# Designing a nanobody against a corrinoid adenosyltransferase

The target, a corrinoid adenosyltransferase from Phycisphaerae: MPLYTRTGDDGTTGTYGGGRTEKNSARMHAVGDVDELNASIGLLQNKKFQPLQSLLFDVGADLATPLASTQVRRIDANDILFLENWIDTTDEQNEQLKVFVLPGGSLQSAQLHFSRTVCRRAERSIITLLQNGECSSELVIFVNRLSDLLFALARFANKQDGVDDIPWTPRRTEQQ

The starting binder, a 112-residue nanobody: EVQLVESGGGLVQAGGSLRLSCVASGISIGLSLIAWYRQPPGNERDWVATIYGSYLLYADSVKGRFTVSRDNAKNTLYLQMNSLEPEDTATYYCWDLGSDIWGQGTLVTVSS

Structure prediction before any mutation:
């Protein structure tokens, strides 16, 4: 008997204790992506980001809980406004950006850019869940703003560490 | 220049209450994102609570026991701590996001 069976190779999962559906798979993807995002922010080892990690636990709990349930706090417009104000406060310290930048610079900035890309993947998973009617639109808006915040924070981390952002310059043969 | 000065710490019995103050200068508390952190003896600083406008966010360890408020006229942030436990023993700091400035801290000791 091989160590693997090929059950599930078509991208579906059998019923666990009573089964799983494609809807449950989409929910688990979104929850897993947010959990990964939270872990990536934890790698920064920066206590100033603990409020974000607390909010990401709230996002995960919201995503994991069917909309009919009142057992969890739901992400709302005030949470989104909190992110927007954090973005605005952070961007007041950043220089106006006129070109694309390469993700990088200081270690903290590079890690924040990595978290930003993880956040953008989580957003796609949450959009899938929203399209199935299984989560609120506030969750999509929240993670969209969070990727903007992570970008602003990555730029700010370079400024705080005395490192310039790394501009991307198109190659001349690409006619850009 | 931004300055934050905490006060109100002291020795209190378990189950008791204490109110900390953070007086700000160089910023307007009402327009700033301000947070309370605490540093238990021999440990790193941990987040306690954040306030911005009417938005309040609390760490799970203090929800239902601690309340943040402010007085804009005195440019002062408060942390009301109720049902204190020995695990709440720490130096409490306020921190302003915009300036990245910390206060000097105020020590809270909760005896059993």
């Amino acid at each position: 008997m091989p160590l693997y069976t090929r059950t599930g190779d078509d991208g579906t999962t059998g019923t666990y204790g009573g089964g799983r559906t494609e809807k449950n798979s989409a929910r688990m993807h979104a929850v897993g992506d947010v959990d990964e995002l939270n872990a990536s922010i934890g790698l920064l080892q920066n206590k100033k980001f603990q409020p974000l990690q607390s909010l990401l636990f709230d996002v995960g709990a919201d995503l994991a809980t069917p909309l009919a349930s009142t057992q969890v706090r739901r992400i709302d417009a005030n949470d989104i406004l909190f992110l927007e104000n954090w973005i605005d406060t952070t961007d007041e310290q950043n220089e106006q950006l006129k070109v694309f930048v390469l993700p990088g610079g200081s270690l903290q900035s590079a890690q924040l850019h990595f978290s930003r890309t993880v956040c953008r993947r989580a957003e796609r998973s949450i959009i899938t869940l929203l399209q199935n009617g299984e989560c609120s639109s506030e969750l999509v808006i929240f993670v969209n703003r969070l990727s903007d915040l992570l970008f602003a924070l990555a730029r700010f981390a370079n400024k705080q560490d005395g490192v310039d952002d790394i501009p991307w310059t198109p190659r001349r043969t690409e006619q850009q | 220049e931004v300055q934050l000065v905490e006060s109100g710490g002291g020795l209190v019995q378990a189950g008791g209450s204490l109110r900390l103050s953070c007086v700000a200068s160089g910023i307007s508390i009402g327009l700033s994102l301000i947070a309370w952190y605490r540093q238990p003896p021999g440990n790193e600083r941990d987040w306690v609570a954040t306030i911005y406008g009417s938005y309040l966010l609390y760490a799970d360890s203090v929800k239902g026991r601690f309340t943040v408020s402010r007085d804009n006229a005195k440019n002062t942030l408060y942390l009301q701590m109720n049902s204190l436990e020995p695990e709440d023993t720490a130096t409490y700091y306020c921190w302003d996001l915009g300036s990245d400035i910390w206060g000097q801290g105020t020590l809270v000791t909760v005896s059993s």

The site is mostly helical. The target offers nonpolar side chains at P51, L55, F82, W86, L153 and F156, polar ones such as D79, N85 and T89, and two loop lysines, K47 and K48. The nanobody meets it with both its CDR loops and its framework. Numbering is sequential along each chain, not by an antibody scheme.

Every structure and every effect on binding here is computed, not measured. Each round makes one or more swaps in the parent, the best design so far.

1. L57I is predicted to bind far less strongly than the parent. In CDR2, L57 rests against target P51 and L55, whereas the variant cannot be placed reliably on the target. Isoleucine is just as greasy but branches closer to the backbone, which suggests that shape matters here. L57 stays.

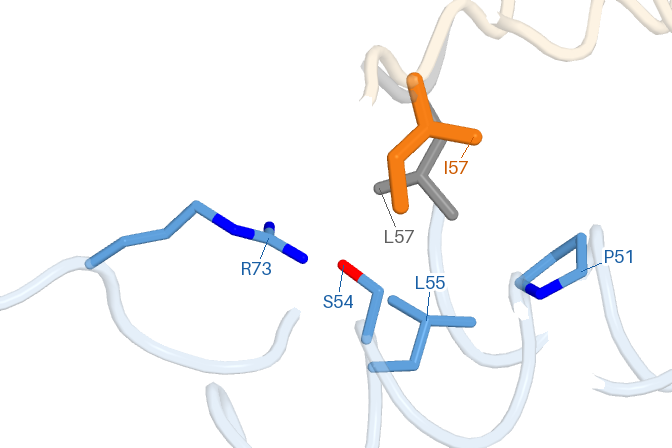
L57I, with the old side chain in gray, the new one in orange, and target P51, S54, L55 and R73 in blue. Each close-up shows one of several predicted models, with close polar atoms joined by dashes; only those that persist from model to model count as bonds in the text.

2. D100G versus the parent: the variant is modelled as much weaker. D100, in CDR3, forms a salt bridge with target K48 and a hydrogen bond to target Q160. Glycine has no side chain for either and may also loosen the loop. No convincing complex emerges, and the swap is dropped.

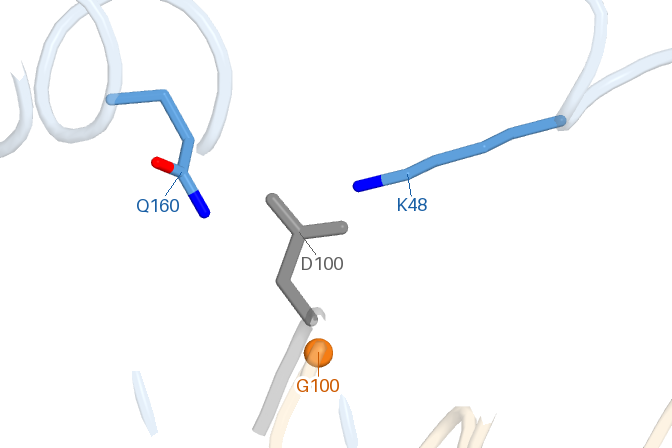
D100G beside target K48 and Q160.

3. With L57A, predicted affinity is far lower than the parent's, and the binding mode is uncertain. Alanine is probably too short to cover target P51 and L55 as leucine does. Together with round 1, this points to a need for both reach and shape.

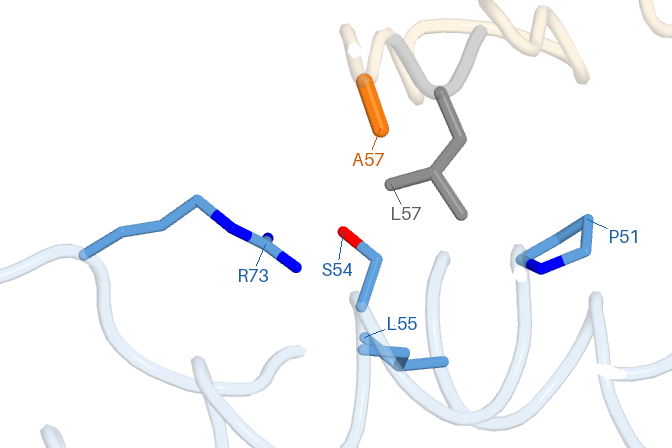
L57A with target P51, S54, L55 and R73.

4. As a variant of the parent, Y55M/L57I is expected to be a much weaker binder. Y55, in CDR2, lies against target N78, D79 and F82 and hydrogen bonds to D79. Methionine lacks its ring and hydroxyl, and the variant has no dependable placement. But L57I was very costly alone, so the effect of Y55M is unknown. Neither is kept.

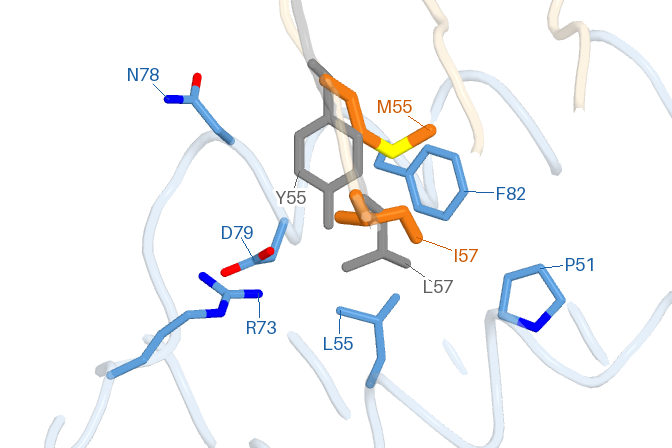
Y55M/L57I laid onto the parent's pose, with target P51, L55, N78, D79 and F82.

5. Y55F/G98A looks, in prediction, like a far worse binder than the parent. Phenylalanine removes the hydroxyl that bonds to target D79, while alanine adds a methyl where CDR3's G98 only grazes target T89 and Q93. With no trustworthy complex, this round cannot say which swap is responsible. Both are discarded.

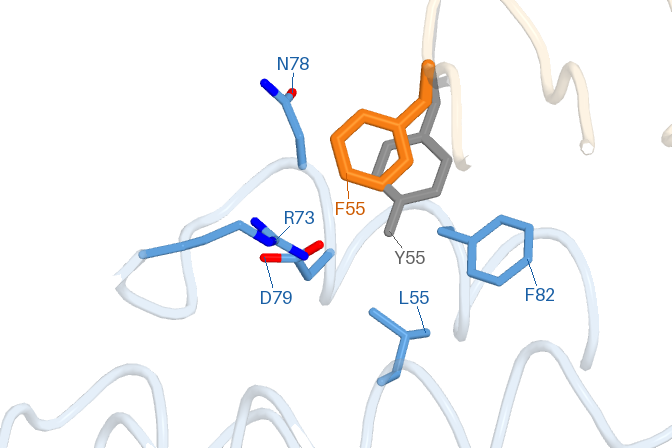
Y55F laid onto the parent's pose, near target N78, D79 and F82.

6. L97D is computed to bind far less strongly than the parent. L97, in CDR3, sits against target W86 and T89, and the variant finds no clear binding mode. Burying a carboxylate beside a tryptophan ring would probably cost it its water with little in return. The starting design remains the parent.

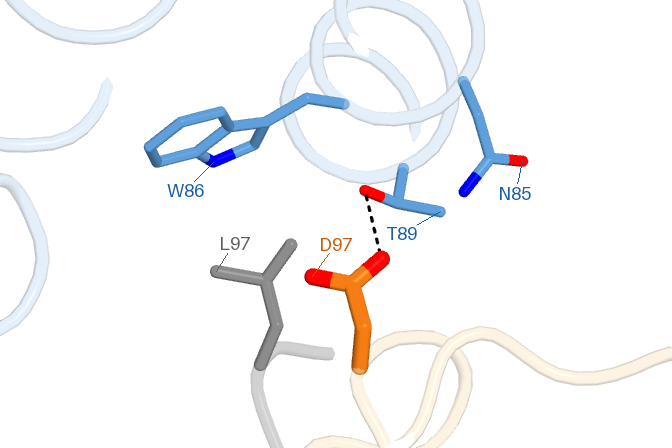
L97D with target N85, W86 and T89.

7. L97F versus the parent: the variant is predicted to bind tighter. Where leucine touched target W86 and T89, phenylalanine meets target F82 and W86. A broad, flat ring plausibly fits these two aromatic neighbours better. This variant becomes the parent.

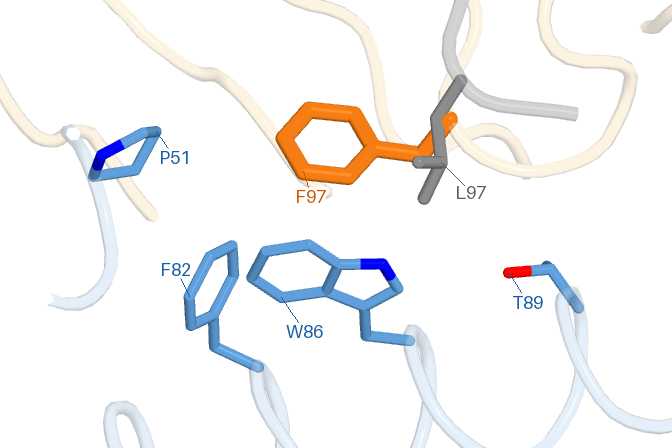
L97F with target P51, F82, W86 and T89.

8. With G98N, computed affinity is lower than the parent's. Glycine only brushes target T89 and Q93, while asparagine settles against T89. The added contact does not explain the loss, though giving up glycine's backbone freedom might. The parent is unchanged.

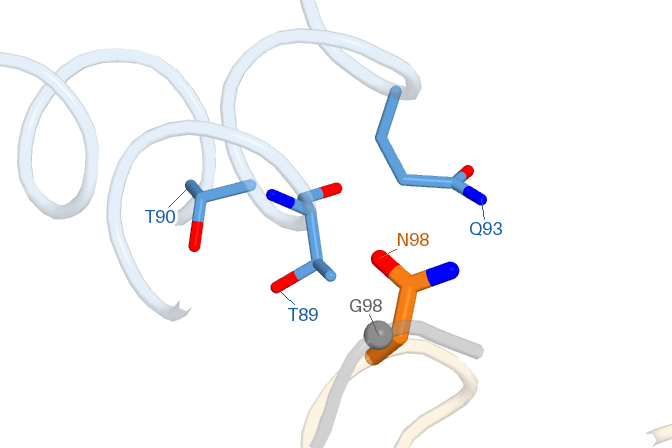
G98N beside target T89, T90 and Q93.

9. F97G is expected to be a much weaker binder than its parent. It deletes the ring that lies against target F82 and W86, and the complex becomes uncertain. Nonpolar bulk seems necessary here, so F97 stays.

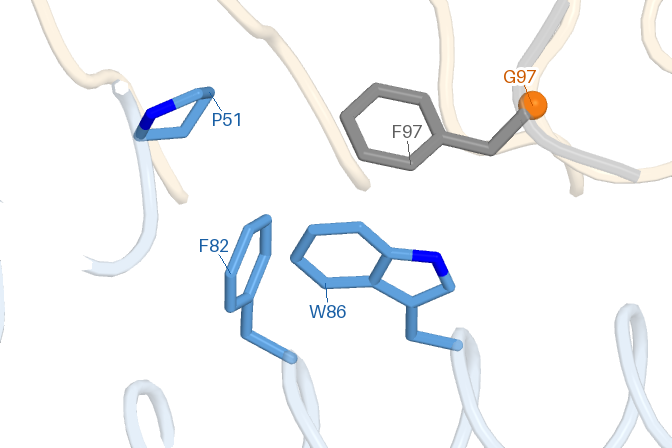
F97G with target P51, F82 and W86.

10. Y55W looks like a far worse binder than the parent in the modelling, with no reliable placement. Tryptophan is still aromatic, but it may be too wide for tyrosine's spot against target N78, D79 and F82. Its hydrogen bond donor also sits elsewhere and could miss D79. The swap is dropped.

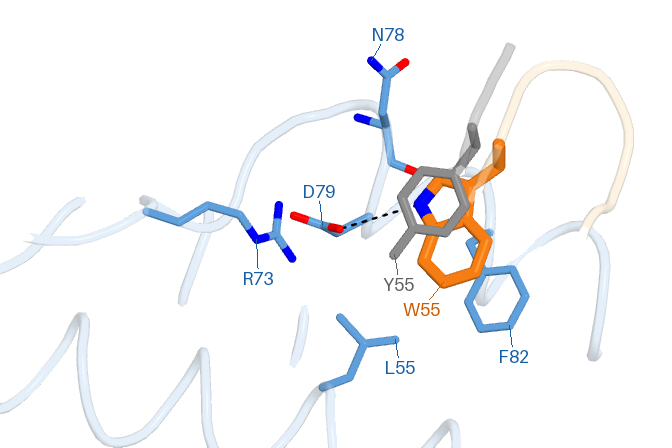
Y55W among target L55, R73, N78, D79 and F82.

11. D100I is predicted to bind far less strongly than the parent. Here D100 pairs with target K48, hydrogen bonds to target Q160 and touches target F156. Isoleucine supplies bulk without charge and yields no credible complex. As with glycine, losing the carboxylate is the likely problem, and D100 stays.

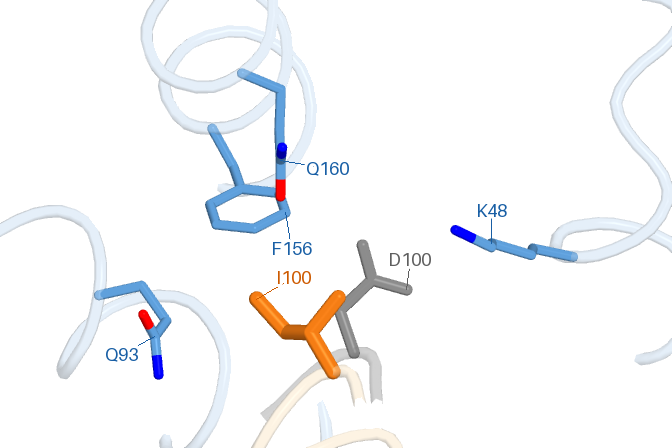
D100I with target K48, Q93, F156 and Q160.

12. Y52L versus the parent: the variant is modelled as tighter. In CDR2, tyrosine touches and hydrogen bonds to target N85. Leucine gives up that bond but spreads across target F82, N85 and W86. Elsewhere, binder F97 gains target T89, T90 and L153, while binder L33 loses target F82. The smaller side chain may let the nonpolar surfaces seat more closely. This is the new parent.

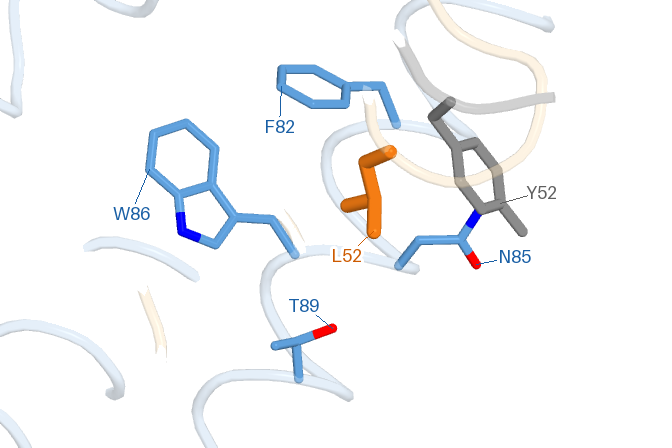
Y52L with target F82, N85, W86 and T89.

13. With F97K, predicted affinity is far lower than the parent's. F97 now nestles among target W86, T89, T90, L153 and F156, whereas the lysine variant has no well-defined binding mode. Charges of both signs have fared badly here, as fits a largely hydrophobic pocket. F97 is retained.

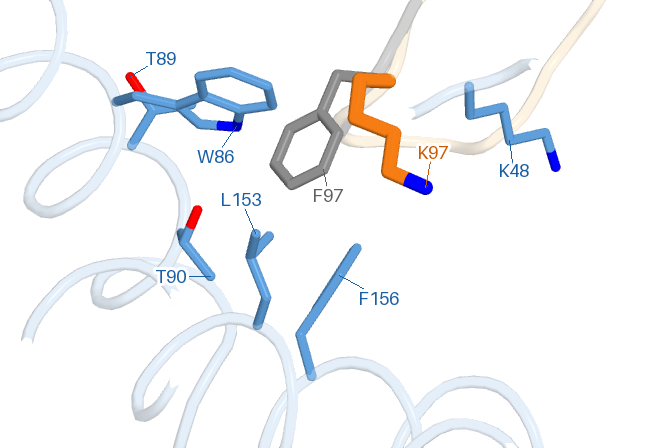
F97K laid onto the parent's pose, with target K48, W86, T89, T90, L153 and F156.

14. L31F is computed to be about as effective a binder as its parent. Either side chain at this CDR1 position only skims target T89, so the ring probably has little to engage. The parent keeps L31.

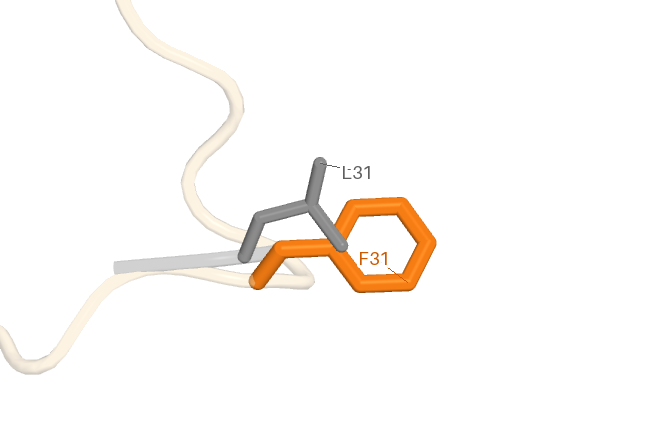
L31F, with no target residue close enough to draw.

15. Y55F alone looks, as predicted, like a far worse binder than the parent. The ring still touches target N78 and F82 and picks up target L81, but both the contact and the hydrogen bond with target D79 are gone. Since only a hydroxyl is removed, this is the clearest sign that the bond matters. Y55 stays.

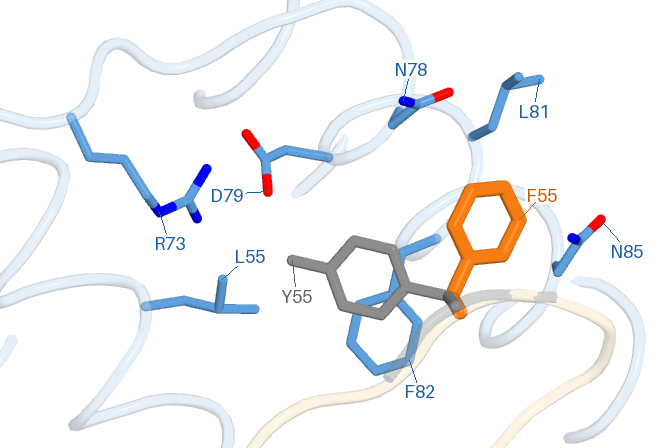
Y55F with target N78, D79, L81, F82 and N85.

16. G53K/G98N is predicted to bind more strongly than the parent. In CDR2, G53 has no lasting contact, while lysine leans on target N85. G98 only grazes target Q93 and F156, while asparagine rests against Q93 and hydrogen bonds to the side chain and backbone of target T89, which binder F97 no longer touches. G98N alone hurt in round 8, so the difference could come from K53, the intervening Y52L, or their interplay with N98. Neither swap can be credited alone, and both carry forward.

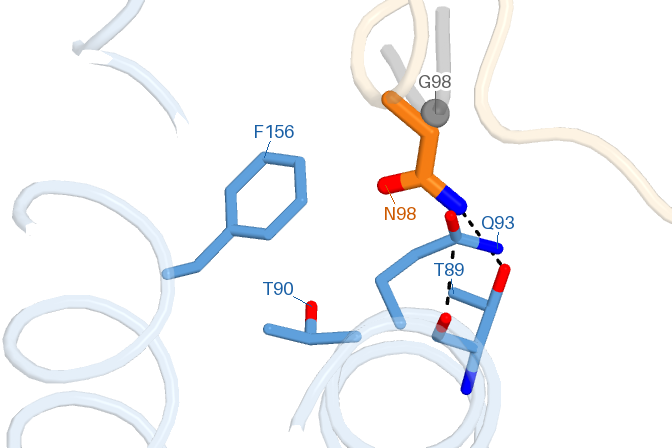
G98N with target T89, T90, Q93 and F156.

17. D100Y versus the parent: the variant is computed to be much weaker. Tyrosine lies against target K48 and F156 but cannot replace the salt bridge to K48. Binder F97 also loses target L153 and F156, and binder N98 loses a hydrogen bond to target T89, although binder T50 gains target F82. Beyond removing the charge, the large ring may displace CDR3. The swap is dropped.

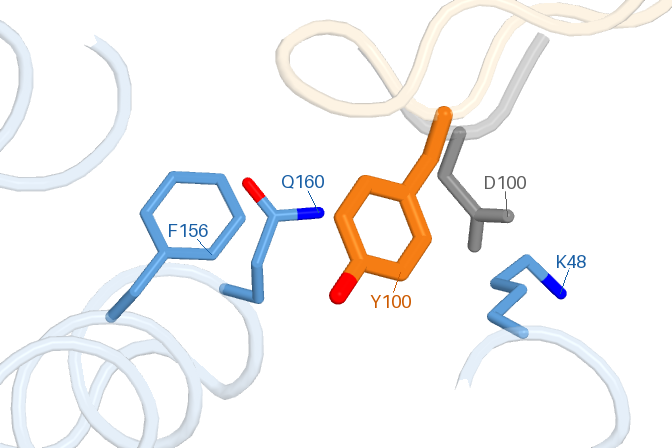
D100Y with target K48, F156 and Q160.

The best design comes from round 16. It carries Y52L/G53K/L97F/G98N, has a confidently modelled interface, and is predicted to bind far better than the start.

Its sequence: EVQLVESGGGLVQAGGSLRLSCVASGISIGLSLIAWYRQPPGNERDWVATILKSYLLYADSVKGRFTVSRDNAKNTLYLQMNSLEPEDTATYYCWDFNSDIWGQGTLVTVSS

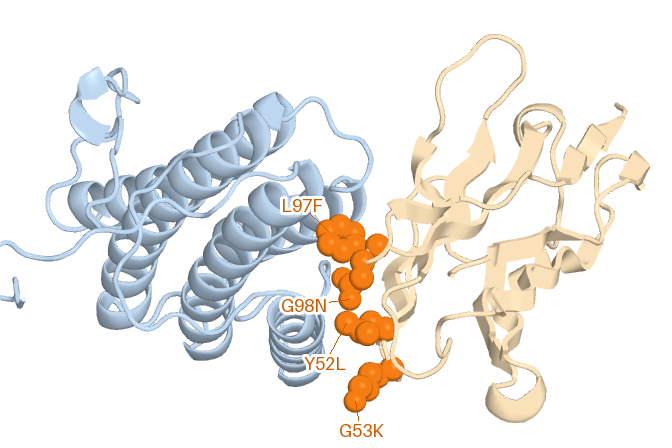
The final complex, with the target in pale blue, the binder in pale orange and the Y52L/G53K/L97F/G98N side chains as orange spheres.

So what does this target want? The predictions favor well-fitted hydrophobic side chains around its W86. Phenylalanine at binder position 97 also reaches target L153 and F156, and leucine at 52 also covers target F82 and N85. Binder K53 and N98 are favored as a pair, adding contacts with target N85, T89 and Q93.

Three original binder residues are favored over every replacement tried: Y55, whose hydroxyl bonds to target D79; L57, which fits target P51 and L55; and D100, whose charge pairs with target K48. Binder Y37, E44 and D46 engage target K47, binder W47 covers target Q50, P51 and S54, and binder W95 touches target K48, but none of these is tested by a swap.

The predictions argue against charge or glycine at binder position 97, a shorter or beta-branched side chain at 57, other aromatics at 55, and losing the acid at 100. Even a conservative swap can be costly when it removes one well-placed polar group.